# Refining an antibody against deoxycytidylate deaminase

The target was deoxycytidylate deaminase from a Mycobacterium phage, an enzyme that converts dCMP to dUMP. The site combined an acidic stretch near its N-terminus with a helix, a strand and loops near its C-terminus.

Target sequence: MSRPDWDEYFLGIATAAAQRSDCERSKVGAVVVKDRRVRGTGYNGAPAGAAGCSTCPRRLSGAVPGVSDYSSGATRCVAVHAEANALLYCDREDLIGATLYVTREPCYACSNLIAASGIERVVYPKES

Starting antibody Fv: VH: EVQLVQSGAEVKKPGESLKISCKGSGYHFLIYSIGWVRQMPGKGLEWMGIIRLLRSKARYSPSFQGQVTISADKSISTAYLQWSSLKASDTAMYYCARESLGVRSYRAFPYWGQGTLVTVSS VL: QSVLTQPPSVSGAPGQRVTISCTGSSSNIGADNSVHWYQQLPGTAPKLLIYGNDDRPSGVPDRFSGSKSGTSASLAITGLQSEDEADYYCQSYDDSSKDWVFGGGTKLTVL

Predicted complex (target, then binder):
């Protein structure tokens, strides 16, 4: 296996971050990178102090990962998205001009958040 | 389903202005880039430039710098290609294309509009 | 003149193998920039055929393959079929000009 390029390397770090997710249906990881240094990491999970993924409405409803609506109704996911967590726990000056690596395409809401954050570029594994 | 729908064919005279559009749907417009490609009759594909929606920043191929304006309206998920004064040599097919964010497909264009034929003649 | 050089035309009989070359320089293909390939059927928009030198999008048959070596890339088509008659373009990025670059295109004729 050849040495990964920088984008493959940092996407690999995002994949490792995803392994910390307690979501039993979809594990997502994200990293913010600037000047070839990781500035923040995130994975999807319930908000601090909330019950874990095993009791969330989306899991209990039988929602289909990537298909059922994530944001409303009985199929909603209560977890904070990996990309949002990476942005939240990253200093503002480190966000401006940075690249966000995420293990899946960001949802609409996270895309708006990314657009407001100062992130310059987004990378994910592959086009569907 | 990702789609790029371009505005209809145009017949113009030299010196006239023109603005053509490329509307994206089925994806999260704000985090992607839209490129523009010219194809003159019977000729190959020519890169014109690109707009990066995250920063609303356009970048032009040297051959097209100062010849066209690339812009976007984020509120309606639409990119534009614009001439202030058309020339007969601007007669061509114009395609918009969405850049990939996939790690292996970086700077590739997996989705294309149907093309807008622009005819400029006296 | 296109930055990436392709033969103007190639031809082959049904069932045969053809290759289309794409020659660049140290500032584009030779700078570890990926090569992508597009198929343009008559009267239609280009379609991404190969990306990342050798990957196929969903729906592209495995008889289309790509490779890259040094400053050049190649598209191979095996089991040639009449519907493969089209124009083929390679594309990369040039670090020196900081711009997207395309080949001049190759017309494939199926005999």

All structures and binding effects described here came from a computer model, not from experiments. H: and L: mark heavy- and light-chain residues, numbered sequentially along each chain; unprefixed residue numbers belong to the target. Each round began from the running best and was judged against it.

## CDR-H1 and the neighbouring heavy-chain loops

Round 1 changed H:His28 to Trp, H:Tyr32 to Pro and H:Leu54 to Asn. The histidine had hydrogen-bonded to the Pro106 backbone and the tyrosine to Glu105 and Tyr124, while the leucine lay against Ile114, Ala115 and Ile119. The variant was a far poorer predicted binder. It could not be placed reliably, perhaps because polar and hydrophobic anchors vanished together.

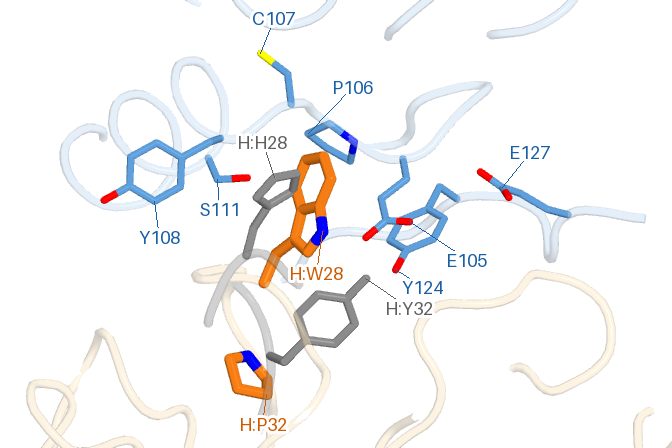
H:His28 to Trp and H:Tyr32 to Pro near Pro106 and Tyr124, with old side chains gray, new ones orange and target residues blue. Only one of the repeated predictions is pictured each time, with dashes for its possible hydrogen bonds; a bond that most other predictions lack is treated as absent in the text.

Round 2 combined H:Tyr32 to Glu, H:Ser100 to Gln and H:Val103 to Tyr. The serine had bonded to Glu127, and the valine nestled among Asp7, Glu8, Leu11 and Val123. This was predicted to be severely damaging. No dependable binding mode emerged; repulsion from Glu105 or crowding at the valine's site may have contributed.

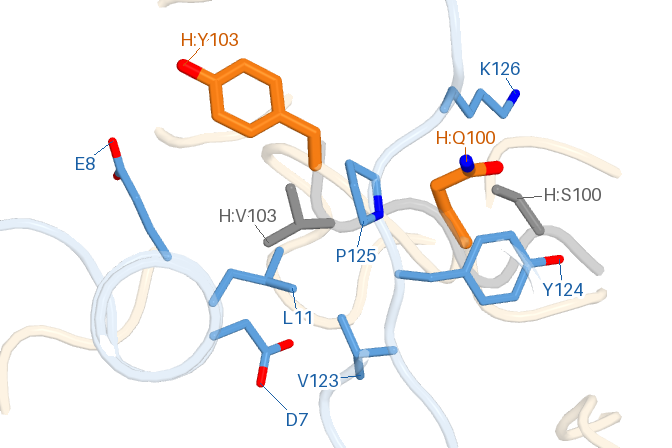
H:Val103 to Tyr and H:Ser100 to Gln near Leu11 and Tyr124.

Round 3 tried H:His28 to Phe, H:Gly102 to Leu, H:Tyr106 to Pro and H:Pro110 to Val. The glycine had only grazed the target, the tyrosine leaned on Arg121, and the proline met Glu127. Predicted binding was much poorer. The phenylalanine lacked histidine's hydrogen bond, and H:Pro106 scarcely reached Arg121, possibly distorting its loop.

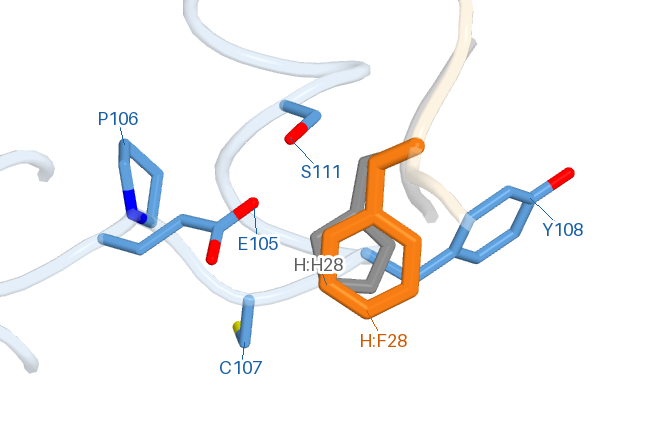
H:His28 to Phe beside Pro106 and Tyr108.

Round 4 changed H:Ser105 to Ala, H:Tyr106 to Glu and H:Arg107 to His, of which only the tyrosine had made firm contact. The set was predicted to be damaging. The glutamate paired with Arg121 but sat near Asp7, a likely repulsion, and two polar links to Glu127 disappeared.

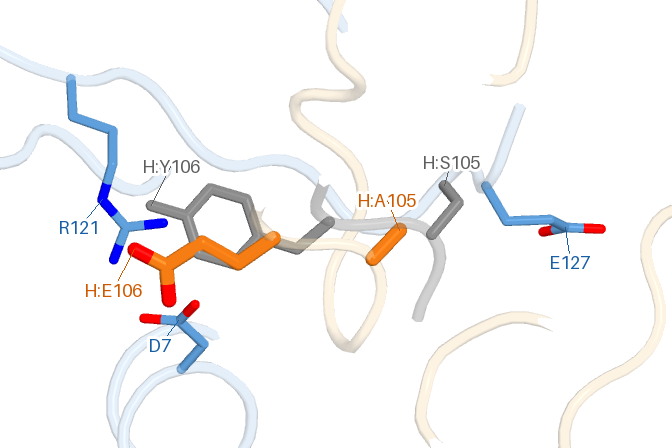
H:Tyr106 to Glu and H:Ser105 to Ala with Asp7, Arg121 and Glu127.

Round 5 introduced H:Ile31 to Leu, H:Tyr32 to Arg, H:Ser105 to Asn and H:Tyr111 to Asn. The isoleucine had touched Pro106 and Ser111; the last two positions skimmed Glu127. This gave a far poorer predicted binder. Its placement was uncertain, as with both earlier replacements of H:Tyr32, suggesting that this tyrosine was an anchor.

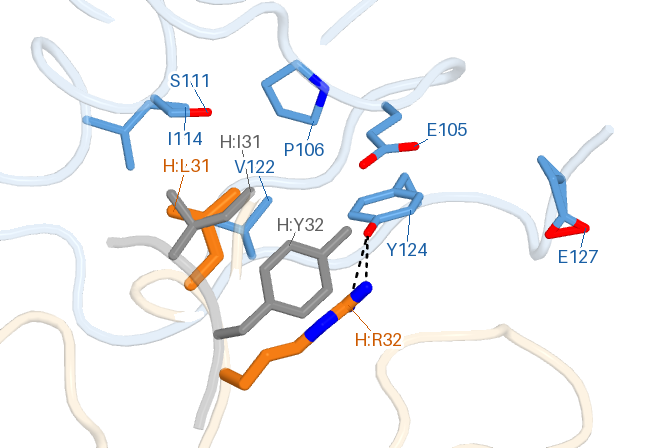
H:Ile31 to Leu and H:Tyr32 to Arg near Glu105, Pro106 and Tyr124.

## CDR-H3 along the target's strand

Round 6 changed H:Ile31 to Thr, H:Tyr106 to Gln and H:Tyr111 to His, previously beside Pro106, Arg121 and Glu127 respectively. The mutations were predicted to be tolerated, without gain, and were not kept. The glutamine hydrogen-bonded to Arg121 and the histidine to Glu127, perhaps merely offsetting lost packing.

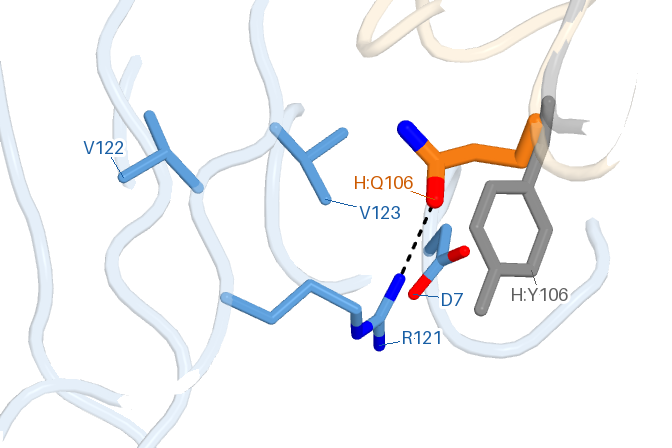
H:Tyr106 to Gln beside Arg121 and Val123.

Round 7 combined H:His28 to Phe, H:Gly102 to Leu and H:Tyr106 to Arg, again altering partners of Pro106 and Arg121. The result was a much poorer predicted binder. The arginine formed salt bridges with Asp5 and Asp7, but H:Arg98 and H:Ser100 released Glu127, suggesting an unfavourable loop shift.

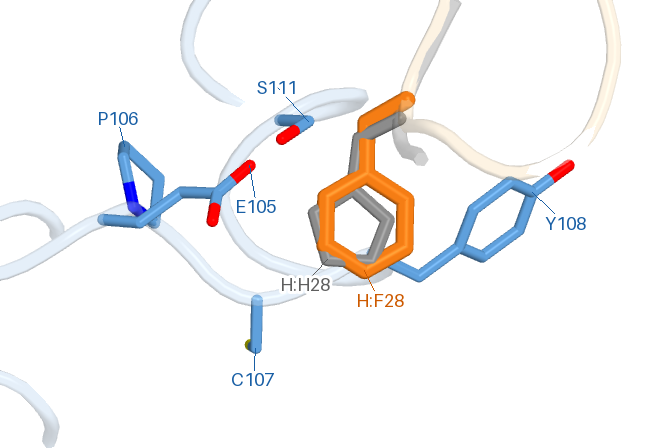
H:His28 to Phe near Pro106, Tyr108 and Ser111.

Round 8 paired H:His28 to Phe and H:Tyr106 to Arg with H:Leu101 to Asn. The leucine had rested on Val122 and Tyr124, bonding to the latter backbone to backbone. This better predicted binder replaced the starting design as the running best. H:Phe28 lay along the helix from Tyr108 to Ala115, H:Arg106 bridged to Asp7, and H:Asn101 preserved leucine's contacts while adding a backbone hydrogen bond to Glu127. The contrast with round 7 therefore came from gaining H:Asn101, retaining H:Gly102, or both.

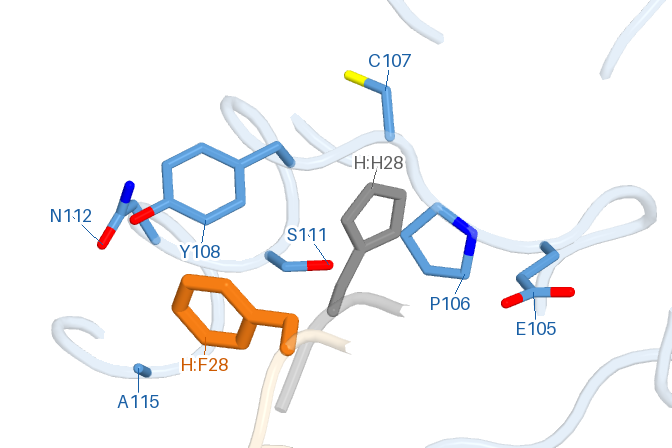
H:His28 to Phe with Tyr108, Ser111, Asn112 and Ala115.

Round 9 changed H:Arg52 to Gly, H:Gly102 to Leu and H:Ser105 to Ala. The arginine had paired with Glu120 close to the like-charged Arg121; the others made glancing contacts. The combination was predicted to be slightly advantageous and was carried forward. H:Leu102 settled against Tyr124 and Lys126, and removing the arginine may have eased repulsion. Having also appeared in two large predicted losses, the leucine seemed to depend on its company.

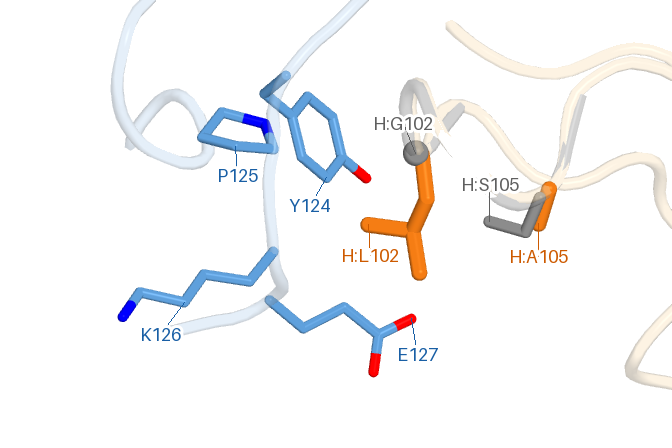
H:Gly102 to Leu and H:Ser105 to Ala near Tyr124 and Lys126.

## The acidic patch and the surrounding rim

Round 10 tested L:Ser34 to Tyr, L:Pro57 to Ala and L:Lys98 to Asp, none previously in lasting contact. The variant was probably a poorer predicted binder and was dropped. The tyrosine hydrogen-bonded to Glu8 and salt bridges appeared elsewhere, though H:Arg107 approached Arg121. These contacts offered no clear explanation.

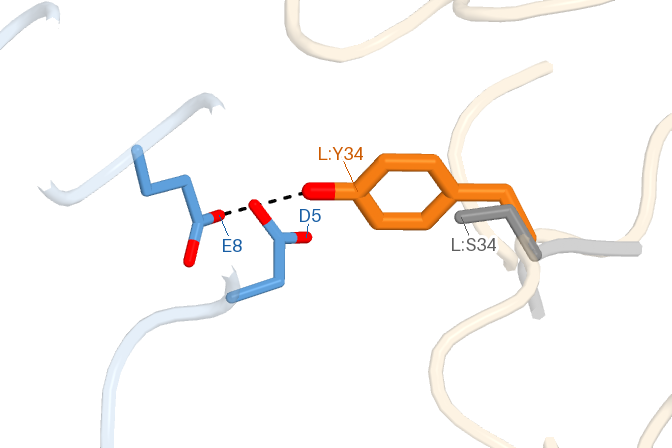
L:Ser34 to Tyr near Asp5 and Glu8.

Round 11 changed H:Arg55 to Ala, H:Val103 to Ile and H:Arg106 to Asp. These had respectively covered Gly118 through Glu120, sat beside Leu11, and paired with Asp7. The changes were predicted to be highly damaging. Isoleucine kept valine's contacts, but alanine reached only Glu120. The aspartate, like round 4's glutamate, attracted Arg121 at the probable cost of repelling Asp7.

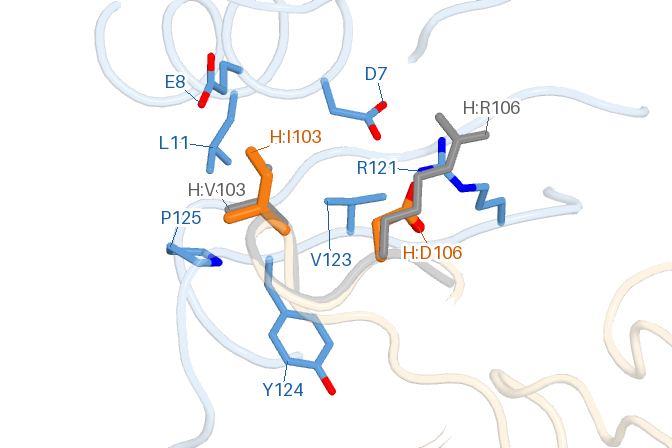
H:Val103 to Ile and H:Arg106 to Asp with Asp7, Leu11 and Arg121.

Round 12 tried H:Asn101 to Leu, H:Arg106 to Pro and H:Pro110 to Asp. The first had lain against Val122 and Tyr124, the second against Asp7 and Arg121; the third was now free. Predicted binding fell sharply. Leucine maintained the strand contacts, whereas H:Pro106 lost both partners, making it the likeliest cause.

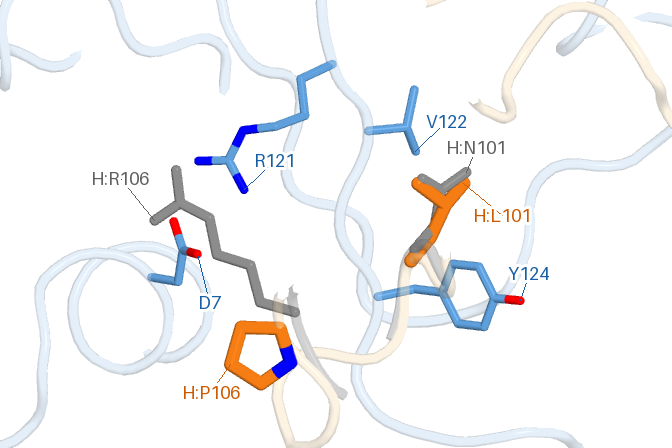
H:Asn101 to Leu and H:Arg106 to Pro near Asp7, Arg121 and Tyr124.

Round 13 reverted H:Phe28 to His, H:Asn101 to Leu, H:Ala105 to Ser and H:Arg106 to Tyr. Phenylalanine had contacted the helix, asparagine the strand and arginine Asp7, while alanine had no partner. This made a poorer predicted binder. Histidine regained its bond to Pro106, but the Asp7 bridge and some CDR-H3 packing were lost, supporting the joint value of round 8's mutations.

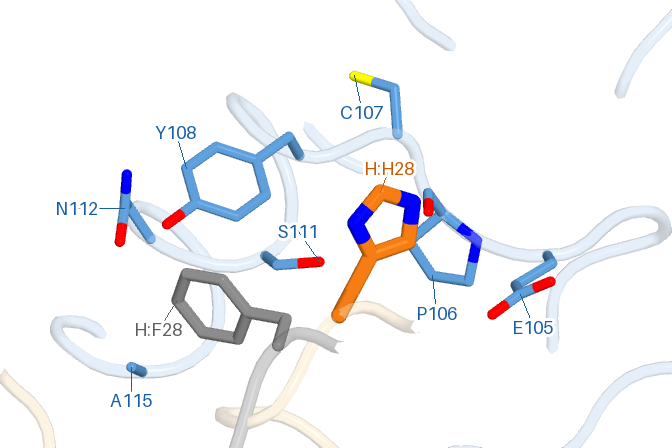
H:Phe28 to His beside Pro106 and Tyr108.

Round 14 changed H:Ser56 to Thr, H:Pro110 to Asp, L:Ser34 to Tyr and L:Asp99 to Ala, all at positions without stable contacts. This slightly better predicted binder became the running best. L:Tyr34 lay against Asp5 and hydrogen-bonded to it, H:Arg55 bridged to Glu120, and H:Arg104 packed against Glu8, although H:Arg106 lost its Asp7 bridge. The tyrosine may have helped, but round 10 showed that it guaranteed no gain.

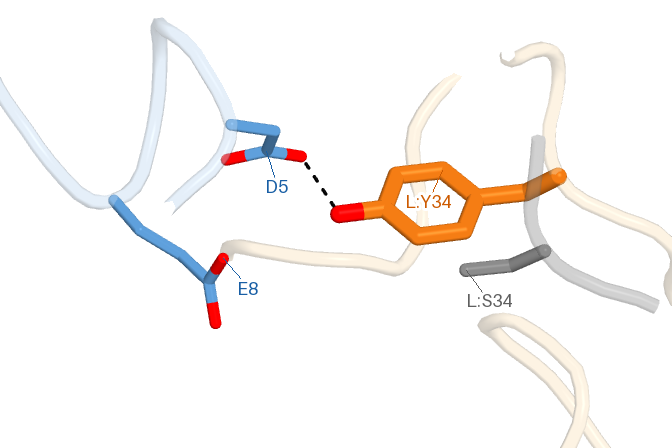
L:Ser34 to Tyr with Asp5 and Glu8.

Round 15 introduced H:Leu30 to Pro, H:Asn101 to Leu, H:Arg107 to His and L:Ser97 to Leu. Only the first two had engaged the target, at Ala115 and the strand respectively. The set was predicted to be damaging. Proline hardly reached Ala115, and H:Arg104 lost its salt bridge with Glu8; either could have mattered.

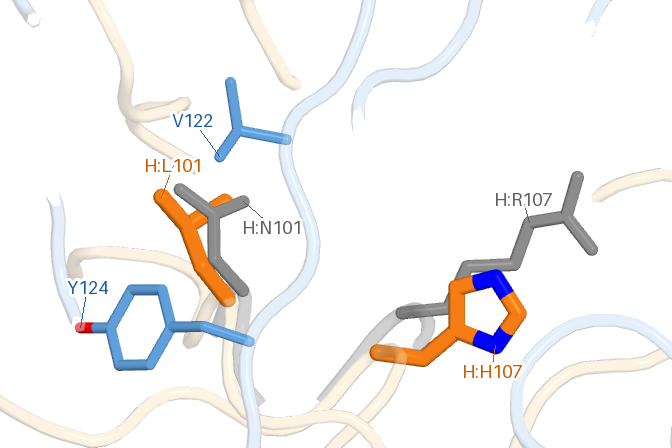
H:Asn101 to Leu and H:Arg107 to His with Val122 and Tyr124.

Round 16 changed H:Arg104 to Lys, H:Arg106 to Tyr, L:Tyr34 to Phe and L:Tyr51 to Glu. The first three had contacted Glu8, Arg121 and Asp5 respectively, while the framework tyrosine brushed Lys126. The variant was a poorer predicted binder. Lysine and phenylalanine all but released their acidic partners, suggesting that arginine's guanidinium and tyrosine's hydroxyl were useful there.

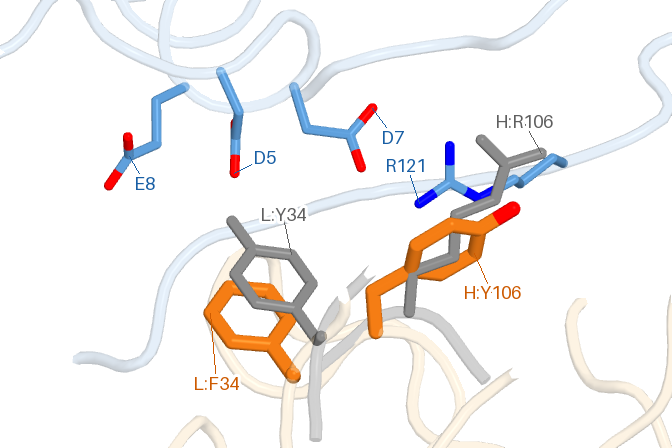
H:Arg106 to Tyr and L:Tyr34 to Phe near Asp5 and Arg121.

## The whole interface

The best design came from round 14 and also carried the mutations of rounds 8 and 9. It was a far better predicted binder than the start, with a confidently modelled interface.

Final sequence: VH: EVQLVQSGAEVKKPGESLKISCKGSGYFFLIYSIGWVRQMPGKGLEWMGIIGLLRTKARYSPSFQGQVTISADKSISTAYLQWSSLKASDTAMYYCARESNLVRARRAFDYWGQGTLVTVSS VL: QSVLTQPPSVSGAPGQRVTISCTGSSSNIGADNYVHWYQQLPGTAPKLLIYGNDDRPSGVPDRFSGSKSGTSASLAITGLQSEDEADYYCQSYDDSSKAWVFGGGTKLTVL

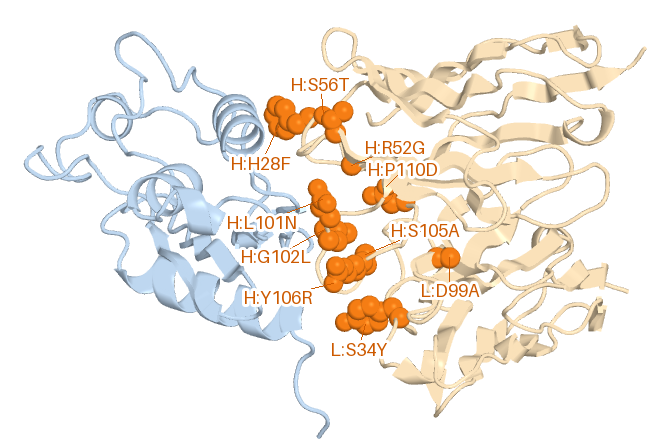
The final complex, with the target pale blue, the antibody pale orange and side chains differing from the start as orange spheres.

Because mutations came in groups, individual preferences remained inferences. The predictions favoured hydrophobic side chains along the target's helix, namely H:Phe28, H:Leu30 and H:Leu54, with H:Tyr32 hydrogen-bonding to Glu105 and Tyr124. They favoured H:Asn101 and a compact H:Val103 pairing with the Tyr124 backbone. For the acidic rim, they preferred positive charges or hydrogen-bond donors: H:Arg55 at Glu120, H:Arg104 at Glu8 and L:Tyr34 at Asp5. They argued against replacing H:Tyr32, returning H:Asn101 to leucine, or exchanging H:Arg106, near Asp7 and Arg121, for proline or an acid.